# Designing a minibinder against a DUF2147 protein

The target is a DUF2147 domain-containing protein from Bacteroidota.

Target sequence: MKAVSILVLLLATFTLQAQDIFGKWKTIDDNTGKPRSVVEIYEKDGKAYGKILKLFREPGEDPDPICDECTDYRKNQRVIGMTIITDMVRDGDEWEDGEILDPENGKVYDCKLWVEDGKLKVRGYVAFFFRTQTWLPYTGE

Starting binder sequence: QSILEQMIDDVEEEIYIIAENNGAAAALETEENIELDEESFLRMAPLYIRLSKLRRLYEAEQAAQ

Co-folded model of the target and the binder:
């Protein structure tokens, strides 16, 4: 009987590992709740990056936009295929010290990423102010 | 007060108003991170960019005097 109790205790100590940020995520418009893009987050040389794979366009929107508001090497480059998350560094269960670009306005923000309840949290900063978005797993092809 | 100082004051006032409307005006002094709603966050970012440019121009003006 004591062996069964020990097994149950050991199963209780196999708590979930923090899910990692890597994979494909649907970005969600905070105002409409609709998907806007698919972003793939991947690791290269010990840092994390995010690339836009796909855009969900509304009727009348440009199906293949460029970042005409960008002010760096991404200016006038196609948004589909663009790396918008750069140089993220792991810090425990979070990734930080990198940046995120909003290709609609060309603004770059300091960024923090973590996974919470199977969803990606994406936090952008301007000075001491921040806003957090929630991106959902993308399981389509 | 120079035109640049007035422009800086105007931008700083707008930053303060946005922060105050979000209950976060004290964060401007304490540097504590505070969450903004989307509209306020998107408005705040260009104000800080403009403020940085104006301050750089003001410093150049002072150095030329």

All structures and binding outcomes here come from computation rather than measurement.

## The binder's loop and its neighbors

Problem: Binder Asn33 and Glu35 lie against target Phe130. Leu36, in the same loop, touches target Phe129 and forms backbone hydrogen bonds with Phe130 and Arg131, while Met44 in helix 3 meets Val126 and Phe129. Does N33Y+E35R+L36F+M44A give the target a stronger partner than the template, our best design so far?

Solution: No, a far weaker one is predicted. The mutant has no reliable placement on the target, and any of the four substitutions could be responsible.

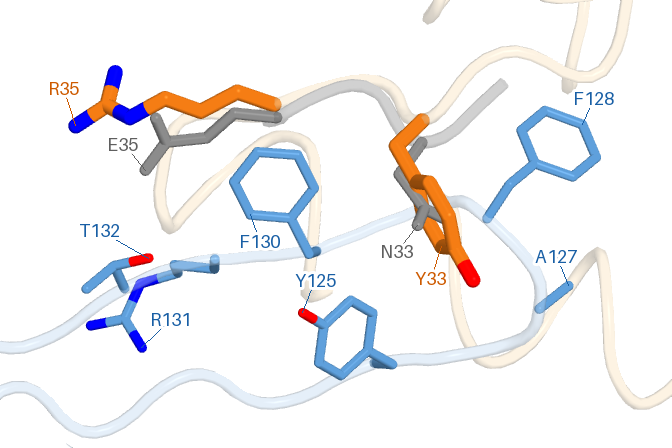
N33Y and E35R near target Phe128, Phe130 and Arg131, with old side chains gray, new ones orange and target residues blue. In every panel, a dashed line is a polar contact in that particular model; the description keeps to bonds found in a majority of the models.

Problem: Binder Glu35 touches target Phe130, and Tyr48 in helix 3 covers target Val126, Ala127 and Phe129. Does E35W+Y48E improve binding?

Solution: No, predicted binding declines sharply, and the complex is uncertain. A charged glutamate seems a poor match for that nonpolar patch, though the tryptophan may matter as much.

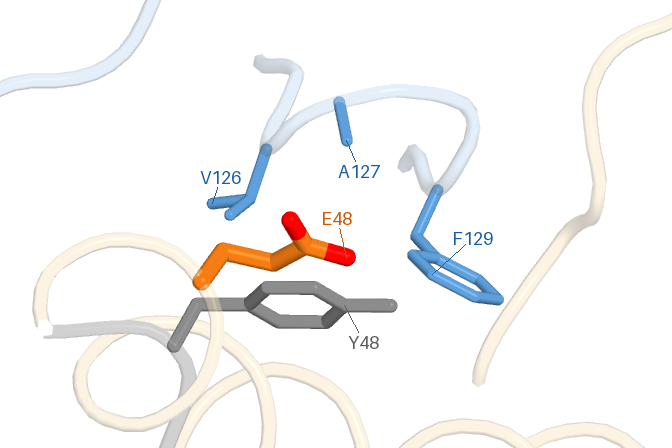
Y48E beside target Val126, Ala127 and Phe129.

Problem: What would you expect from E35T alone, at the loop position resting on target Phe130?

Solution: It probably weakens binding greatly. No dependable complex emerges, so this one substitution is enough to unsettle the prediction. Glutamate's combination of reach and negative charge may matter near target Arg131, although its contact with Phe130 does not explain so large a loss.

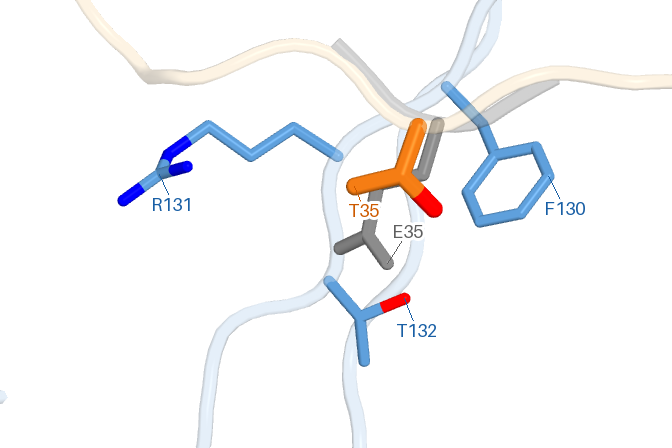
E35T beside target Phe130, Arg131 and Thr132.

## Around the target's phenylalanines

Problem: Ala19, in the binder's helix 1, touches target Phe129. Is the A19E mutant worse at binding than the template?

Solution: Yes, it is predicted to be worse. Glu19 still touches Phe129, but binder Leu28 and Phe41 lose that ring. Leu28 and Asn33 now meet target Phe128, which Glu31 leaves. A larger, charged side chain probably disturbs the nonpolar pocket around Phe129.

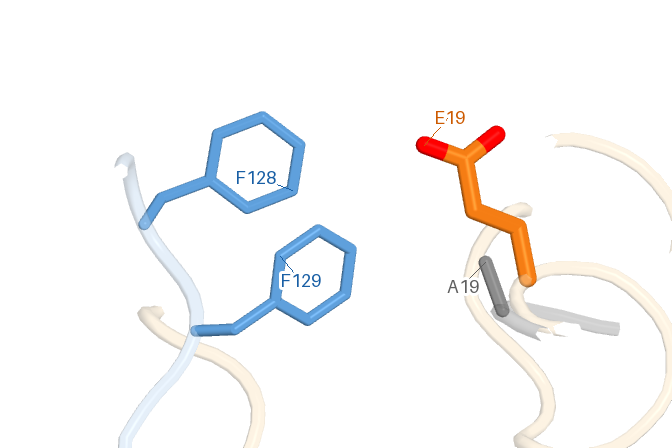
A19E near target Phe128 and Phe129.

Problem: Binder Ala24 in helix 2 grazes target Phe129, Glu32 in the loop grazes Phe128, and Asn33 touches Phe130. Phe41 in helix 3 reaches widely, to target Tyr109, Gly124, Tyr125, Val126, Phe129, Phe130 and Arg131. Does A24V+E32R+N33Y+F41L make a stronger partner?

Solution: No, a weaker one in the model. Tyr33 adds target Tyr125 and Phe128, but Leu41 falls short of Gly124 and Tyr125. Val24 has no lasting contact, and Arg32 stays marginal. Binder Ala19, Glu31 and Glu38 also lose their packing against the target. These scattered losses may outweigh the tyrosine's gains.

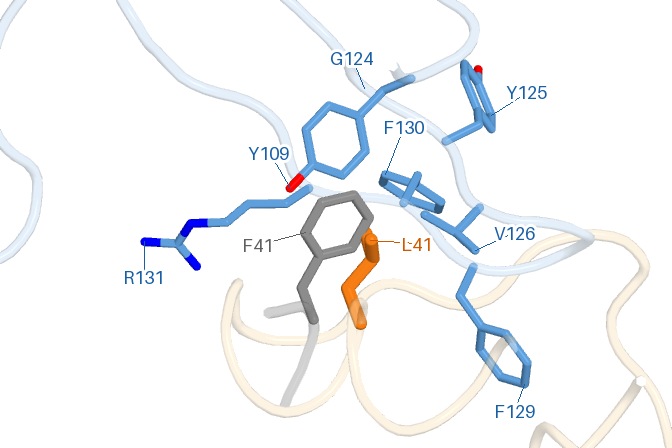
F41L among target Tyr109, Tyr125, Val126, Phe129 and Phe130.

Problem: Binder Glu35 sits on target Phe130, and Ala45 in helix 3 on target Val126. Does E35P+A45I improve binding?

Solution: No, computed binding falls steeply, with no trustworthy arrangement of the chains. Proline restricts the backbone between residues that hydrogen-bond to the target. Since replacing Glu35 can be so costly by itself, we learn little about Ile45.

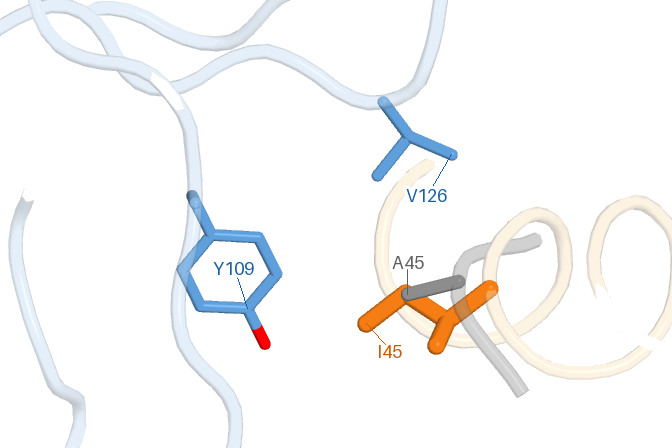
A45I near target Tyr109 and Val126.

## Where helix 3 meets the target

Problem: Binder Glu35 contacts target Phe130, while Phe41 nestles among target Tyr109, Val126, Phe129 and their neighbors. What should E35W+F41Q do to binding?

Solution: Probably weaken it severely, as the model finds no convincing fit. Glutamine would bring a polar amide into largely nonpolar surroundings, but the loss of Glu35 could be explanation enough.

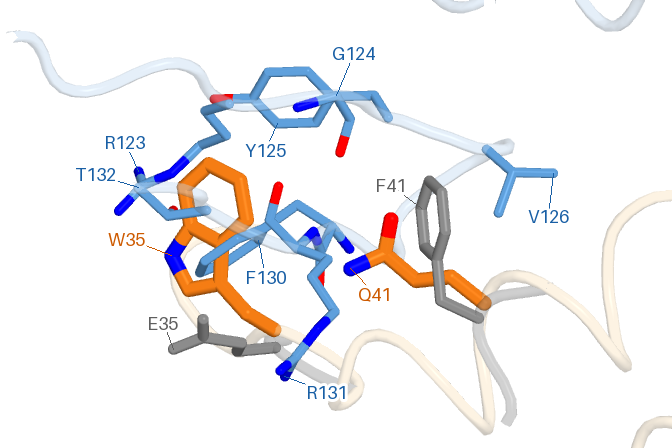
F41Q and E35W, overlaid on the template's pose, near target Tyr125, Val126, Phe130 and Arg131.

Problem: Asp37 in the binder's loop only brushes target Arg131, and Tyr48 lies over target Val126, Ala127 and Phe129. Is D37L+Y48F worse than the template?

Solution: Yes, far worse by prediction, with the binder's position unresolved. Phenylalanine keeps the ring and drops only the hydroxyl, so the old contacts offer no clear explanation. That hydroxyl may matter, or leucine may suit the turn into helix 3 poorly.

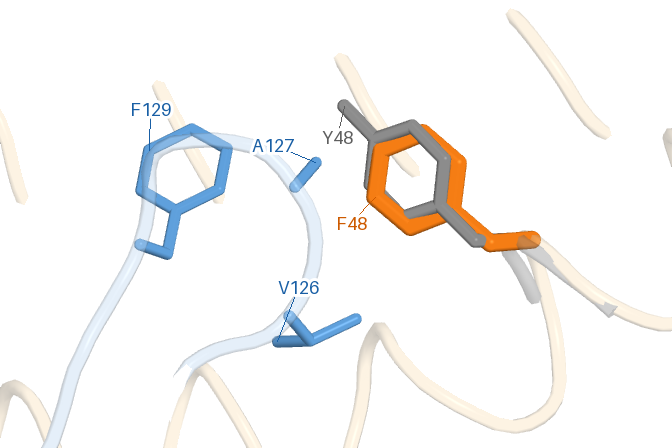
Y48F, overlaid on the template's pose, beside target Val126, Ala127 and Phe129.

Problem: Binder Phe41 and Tyr48 both press against target Val126 and Phe129. Does F41E+Y48L offer the target a stronger partner?

Solution: No, it is expected to be much weaker, and no credible complex forms in the model. Burying a carboxylate at position 41 is likely costly, and leucine offers less surface than tyrosine. Their effects cannot be separated.

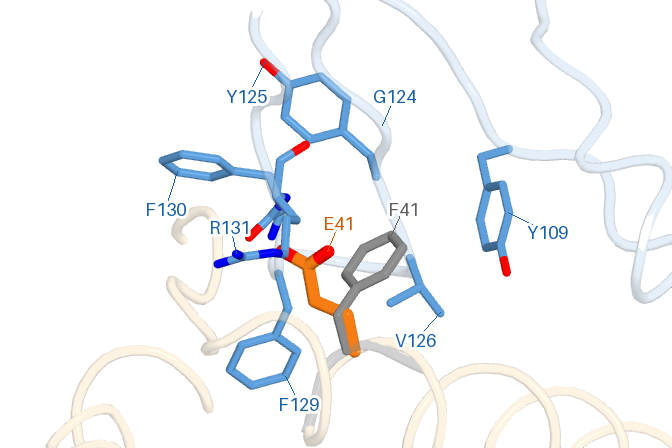
F41E, overlaid on the template's pose, among target Tyr109, Val126, Phe129 and Phe130.

## The loop and the start of helix 3

Problem: Binder Glu31 touches target Phe128, Glu32 skims it, and Glu35 meets Phe130. Glu38 in helix 3 lies against target Arg131 and hydrogen-bonds to target Asn31, close to the like-charged target Asp30. Does E31P+E32D+E35D+E38K improve binding?

Solution: No, modelled binding drops a long way, and the docking is uncertain. Lysine might suit Asp30 but repel Arg131. Aspartate keeps the charge at position 35 while shortening its reach, though this mutant cannot single that out.

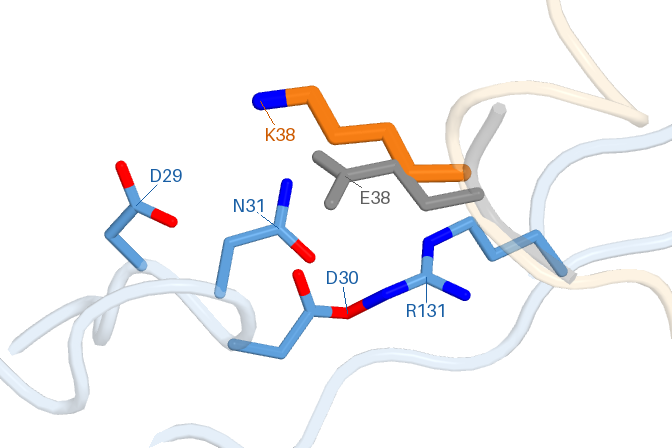
E38K near target Asp30, Asn31 and Arg131.

Problem: Binder Glu35 and Leu36 run along target Phe129 to Arg131, Asp37 just reaches Arg131, and Tyr48 covers Val126, Ala127 and Phe129. What would you expect of E35N+L36Y+D37H+Y48K?

Solution: Probably much weaker binding, with no settled placement. The mutant removes negative charge near target Arg131, enlarges a side chain in the hydrogen-bonded stretch and puts lysine on a nonpolar patch. Any of these might contribute.

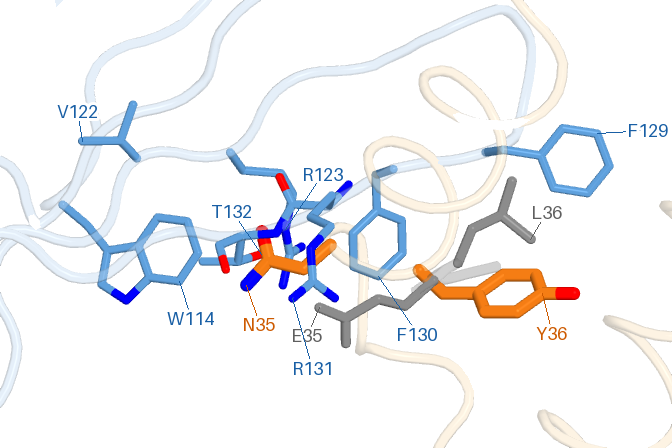
L36Y and E35N, overlaid on the template's pose, near target Phe129, Phe130, Arg131 and Thr132.

Problem: Binder Glu31 and, more faintly, Glu32 contact target Phe128. Phe41 sits amid the target's aromatic rings, and Leu42 grazes target Asn105 and Tyr109. Is E31Q+E32S+F41K+L42M worse at binding?

Solution: Yes, it is predicted to be far worse, and its complex is unreliable. Lys41 is the natural suspect, bringing positive charge into a hydrophobic site beside target Arg131, but it is not tested alone.

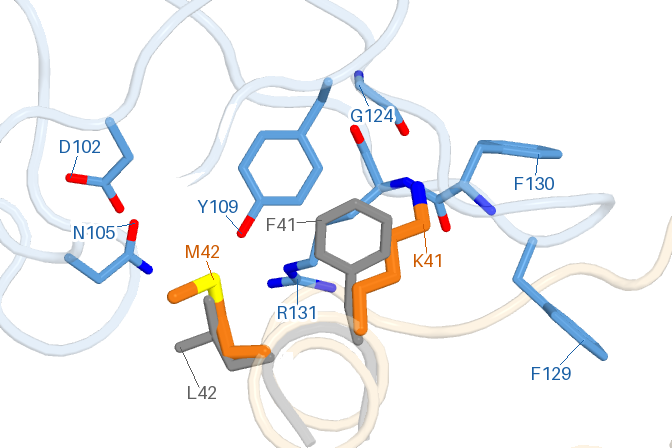
F41K and L42M, overlaid on the template's pose, near target Asn105, Tyr109, Phe130 and Arg131.

## Side chains facing Val126 and Phe129

Problem: Binder Ala45 touches target Val126 from helix 3. Does A45M make a stronger partner?

Solution: No, an about equivalent one is predicted, so the template stays. Met45 extends to target Lys107 and Tyr109 while keeping Val126, but binder Ile34 loses Phe129. There seems to be room here, yet filling it with methionine brings no clear benefit.

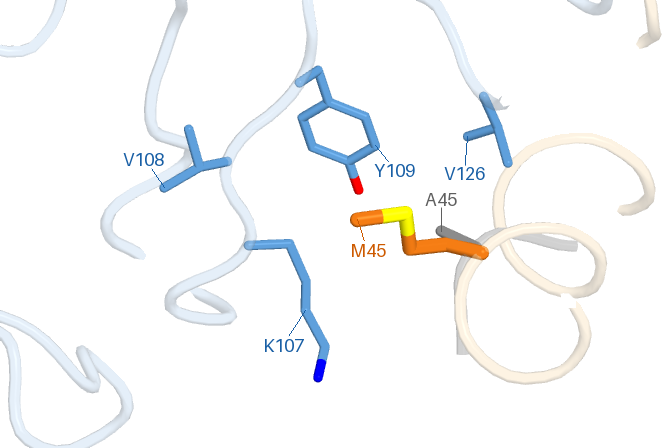
A45M beside target Lys107, Tyr109 and Val126.

Problem: Ile34 in the binder's loop forms backbone hydrogen bonds with target Phe128 and Phe130 and leans on Phe129. Does I34V improve binding?

Solution: Yes, predicted binding improves, and this mutant becomes the template. Val34 keeps the hydrogen bonds but loses Phe129, and binder Met44 and Ala45 ease away from Val126. Those losses do not explain the gain. Perhaps valine, smaller but still suited to an extended backbone, lets the loop pair more comfortably with the target's strand.

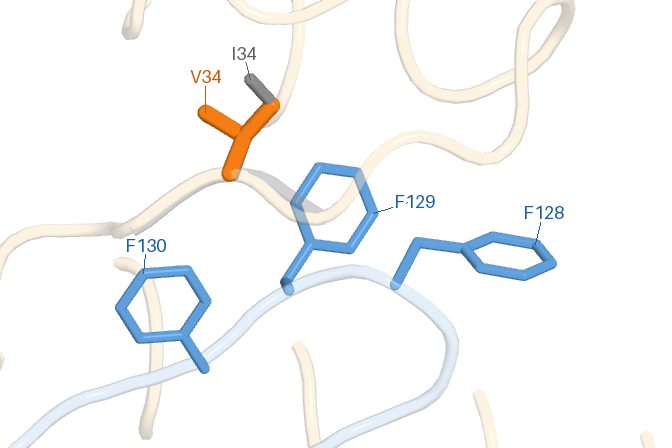
I34V alongside target Phe128, Phe129 and Phe130.

Problem: In the Val34 template, binder Phe41 still contacts target Tyr109, Gly124 to Val126, and Phe129 to Arg131. What would F41Y do to binding?

Solution: Probably weaken it. Tyr41 hydrogen-bonds to the backbone of target Gly124 and Tyr125, and binder Met44 regains Val126, but position 41 loses Phe129. The new bonds may not repay the cost of burying a hydroxyl and shifting the ring.

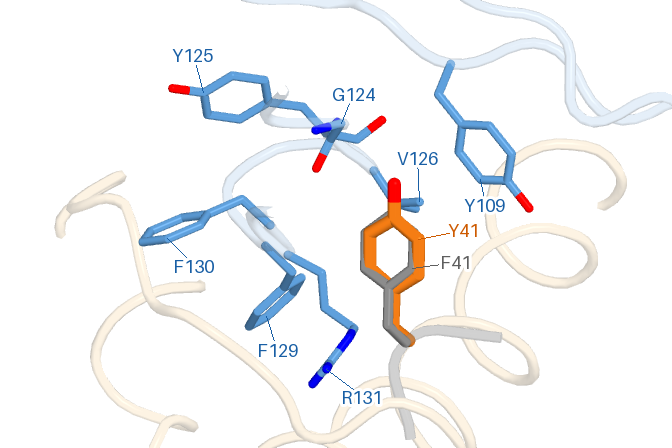
F41Y near target Gly124, Tyr125, Val126 and Phe129.

Problem: Binder Asp37 lightly touches target Arg131, and Phe41 fills the space between target Tyr109, Val126 and Phe130. Is D37P+F41M worse than the template?

Solution: No, it is predicted to be better, and both substitutions carry forward. Met41 holds target Tyr125, Val126, Phe129 and Phe130, giving up Tyr109, Gly124 and Arg131, while Pro37 stays peripheral. Binder Glu35 now rests against Arg131, and Glu38 approaches the like-charged target Asp102. Flexible methionine may fit the site well, or proline may steady the entry to helix 3. Neither can take sole credit.

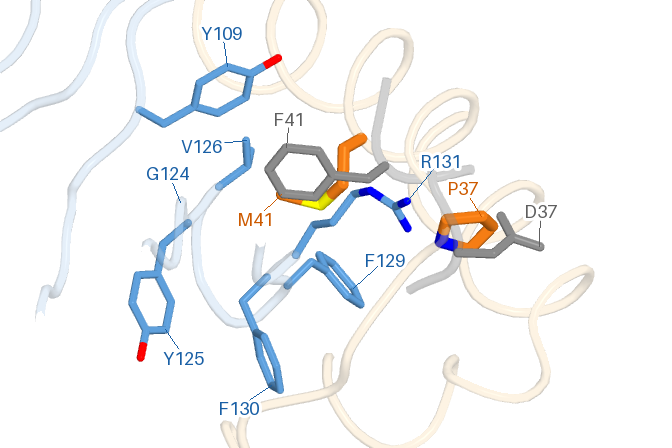
F41M and D37P near target Tyr125, Val126, Phe129, Phe130 and Arg131.

## The helices flanking the loop

Problem: Binder Ala19 and Tyr48 both contact target Phe129, with Tyr48 also covering Val126 and Ala127. Does A19E+Y48M give the target a stronger partner than the updated template?

Solution: No, a far weaker one is computed, with no dependable binding geometry. A19E was already unfavorable alone, and removing the ring at position 48 may further expose Phe129.

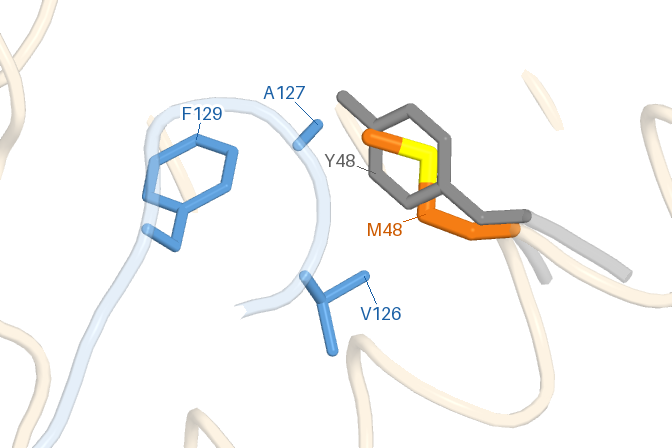
Y48M beside target Val126, Ala127 and Phe129.

Problem: Binder Ala27 in helix 2 skims target Phe128 and Phe129, and Asn33 rests on Phe130. In helix 3, Ala45 now only brushes target Tyr109 and Val126, and Ile49 makes no lasting contact. Does A27N+N33P+A45V+I49Y improve binding?

Solution: Yes, modelled binding improves, and all four substitutions are kept. Asn27 settles against target Phe128, Pro33 retains Phe130, and Val45 meets Lys107, Tyr109 and Val126. Binder Val34 gains Phe129, while Tyr49 stays clear of the target. Snugger packing and a stiffer loop are plausible reasons, but the individual contributions are unknown.

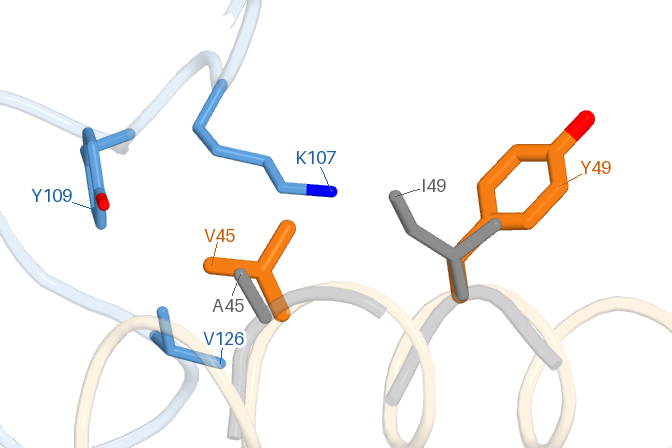
A45V and I49Y near target Lys107, Tyr109 and Val126.

## What this target wants

The best design carries A27N+N33P+I34V+D37P+F41M+A45V+I49Y. It is predicted to bind far better than the starting binder, with a confidently modelled interface.

Final binder sequence: QSILEQMIDDVEEEIYIIAENNGAAANLETEEPVELPEESMLRMVPLYYRLSKLRRLYEAEQAAQ

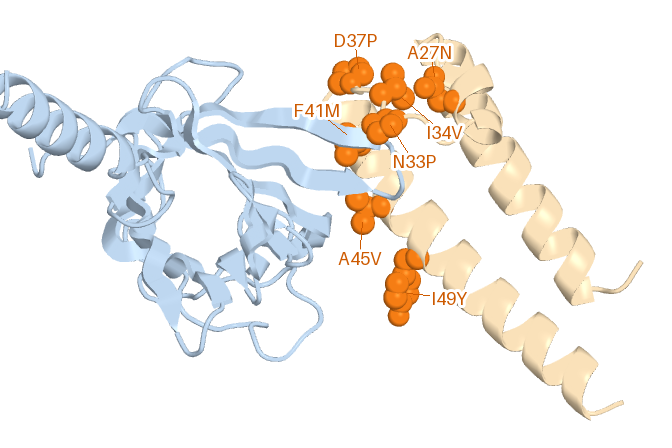
The final complex, with the target pale blue, the binder pale orange and side chains that differ from the start as orange spheres.

The predictions favor a binder that pairs with the target's backbone and surrounds its phenylalanines. Binder positions 34 and 36 hydrogen-bond along target Phe128 to Phe130, with valine preferred to isoleucine at 34 and leucine retained at 36. Glu35 looks worth keeping: in the final model it touches target Phe130 and Arg131 and hydrogen-bonds to the backbone of Thr132, and every mutant replacing it fares far worse.

Around target Val126 and Phe129, the models favor nonpolar surfaces: small Ala19, Leu28, Met41, Met44, Val45 and the ring of Tyr48. Asn27 and Glu31 border target Phe128, and prolines at 33 and 37 flank the paired stretch. Support for the new residues at 27, 33, 37, 41, 45 and 49 comes only from combinations.

The predictions argue against glutamate at binder position 19 and tyrosine at 41. They also discourage polar or charged residues at 41 and any replacement of Tyr48, though these were always tested alongside other substitutions. Extra contacts or hydrogen bonds alone do not ensure better predicted binding, especially when they cost contact with target Phe129.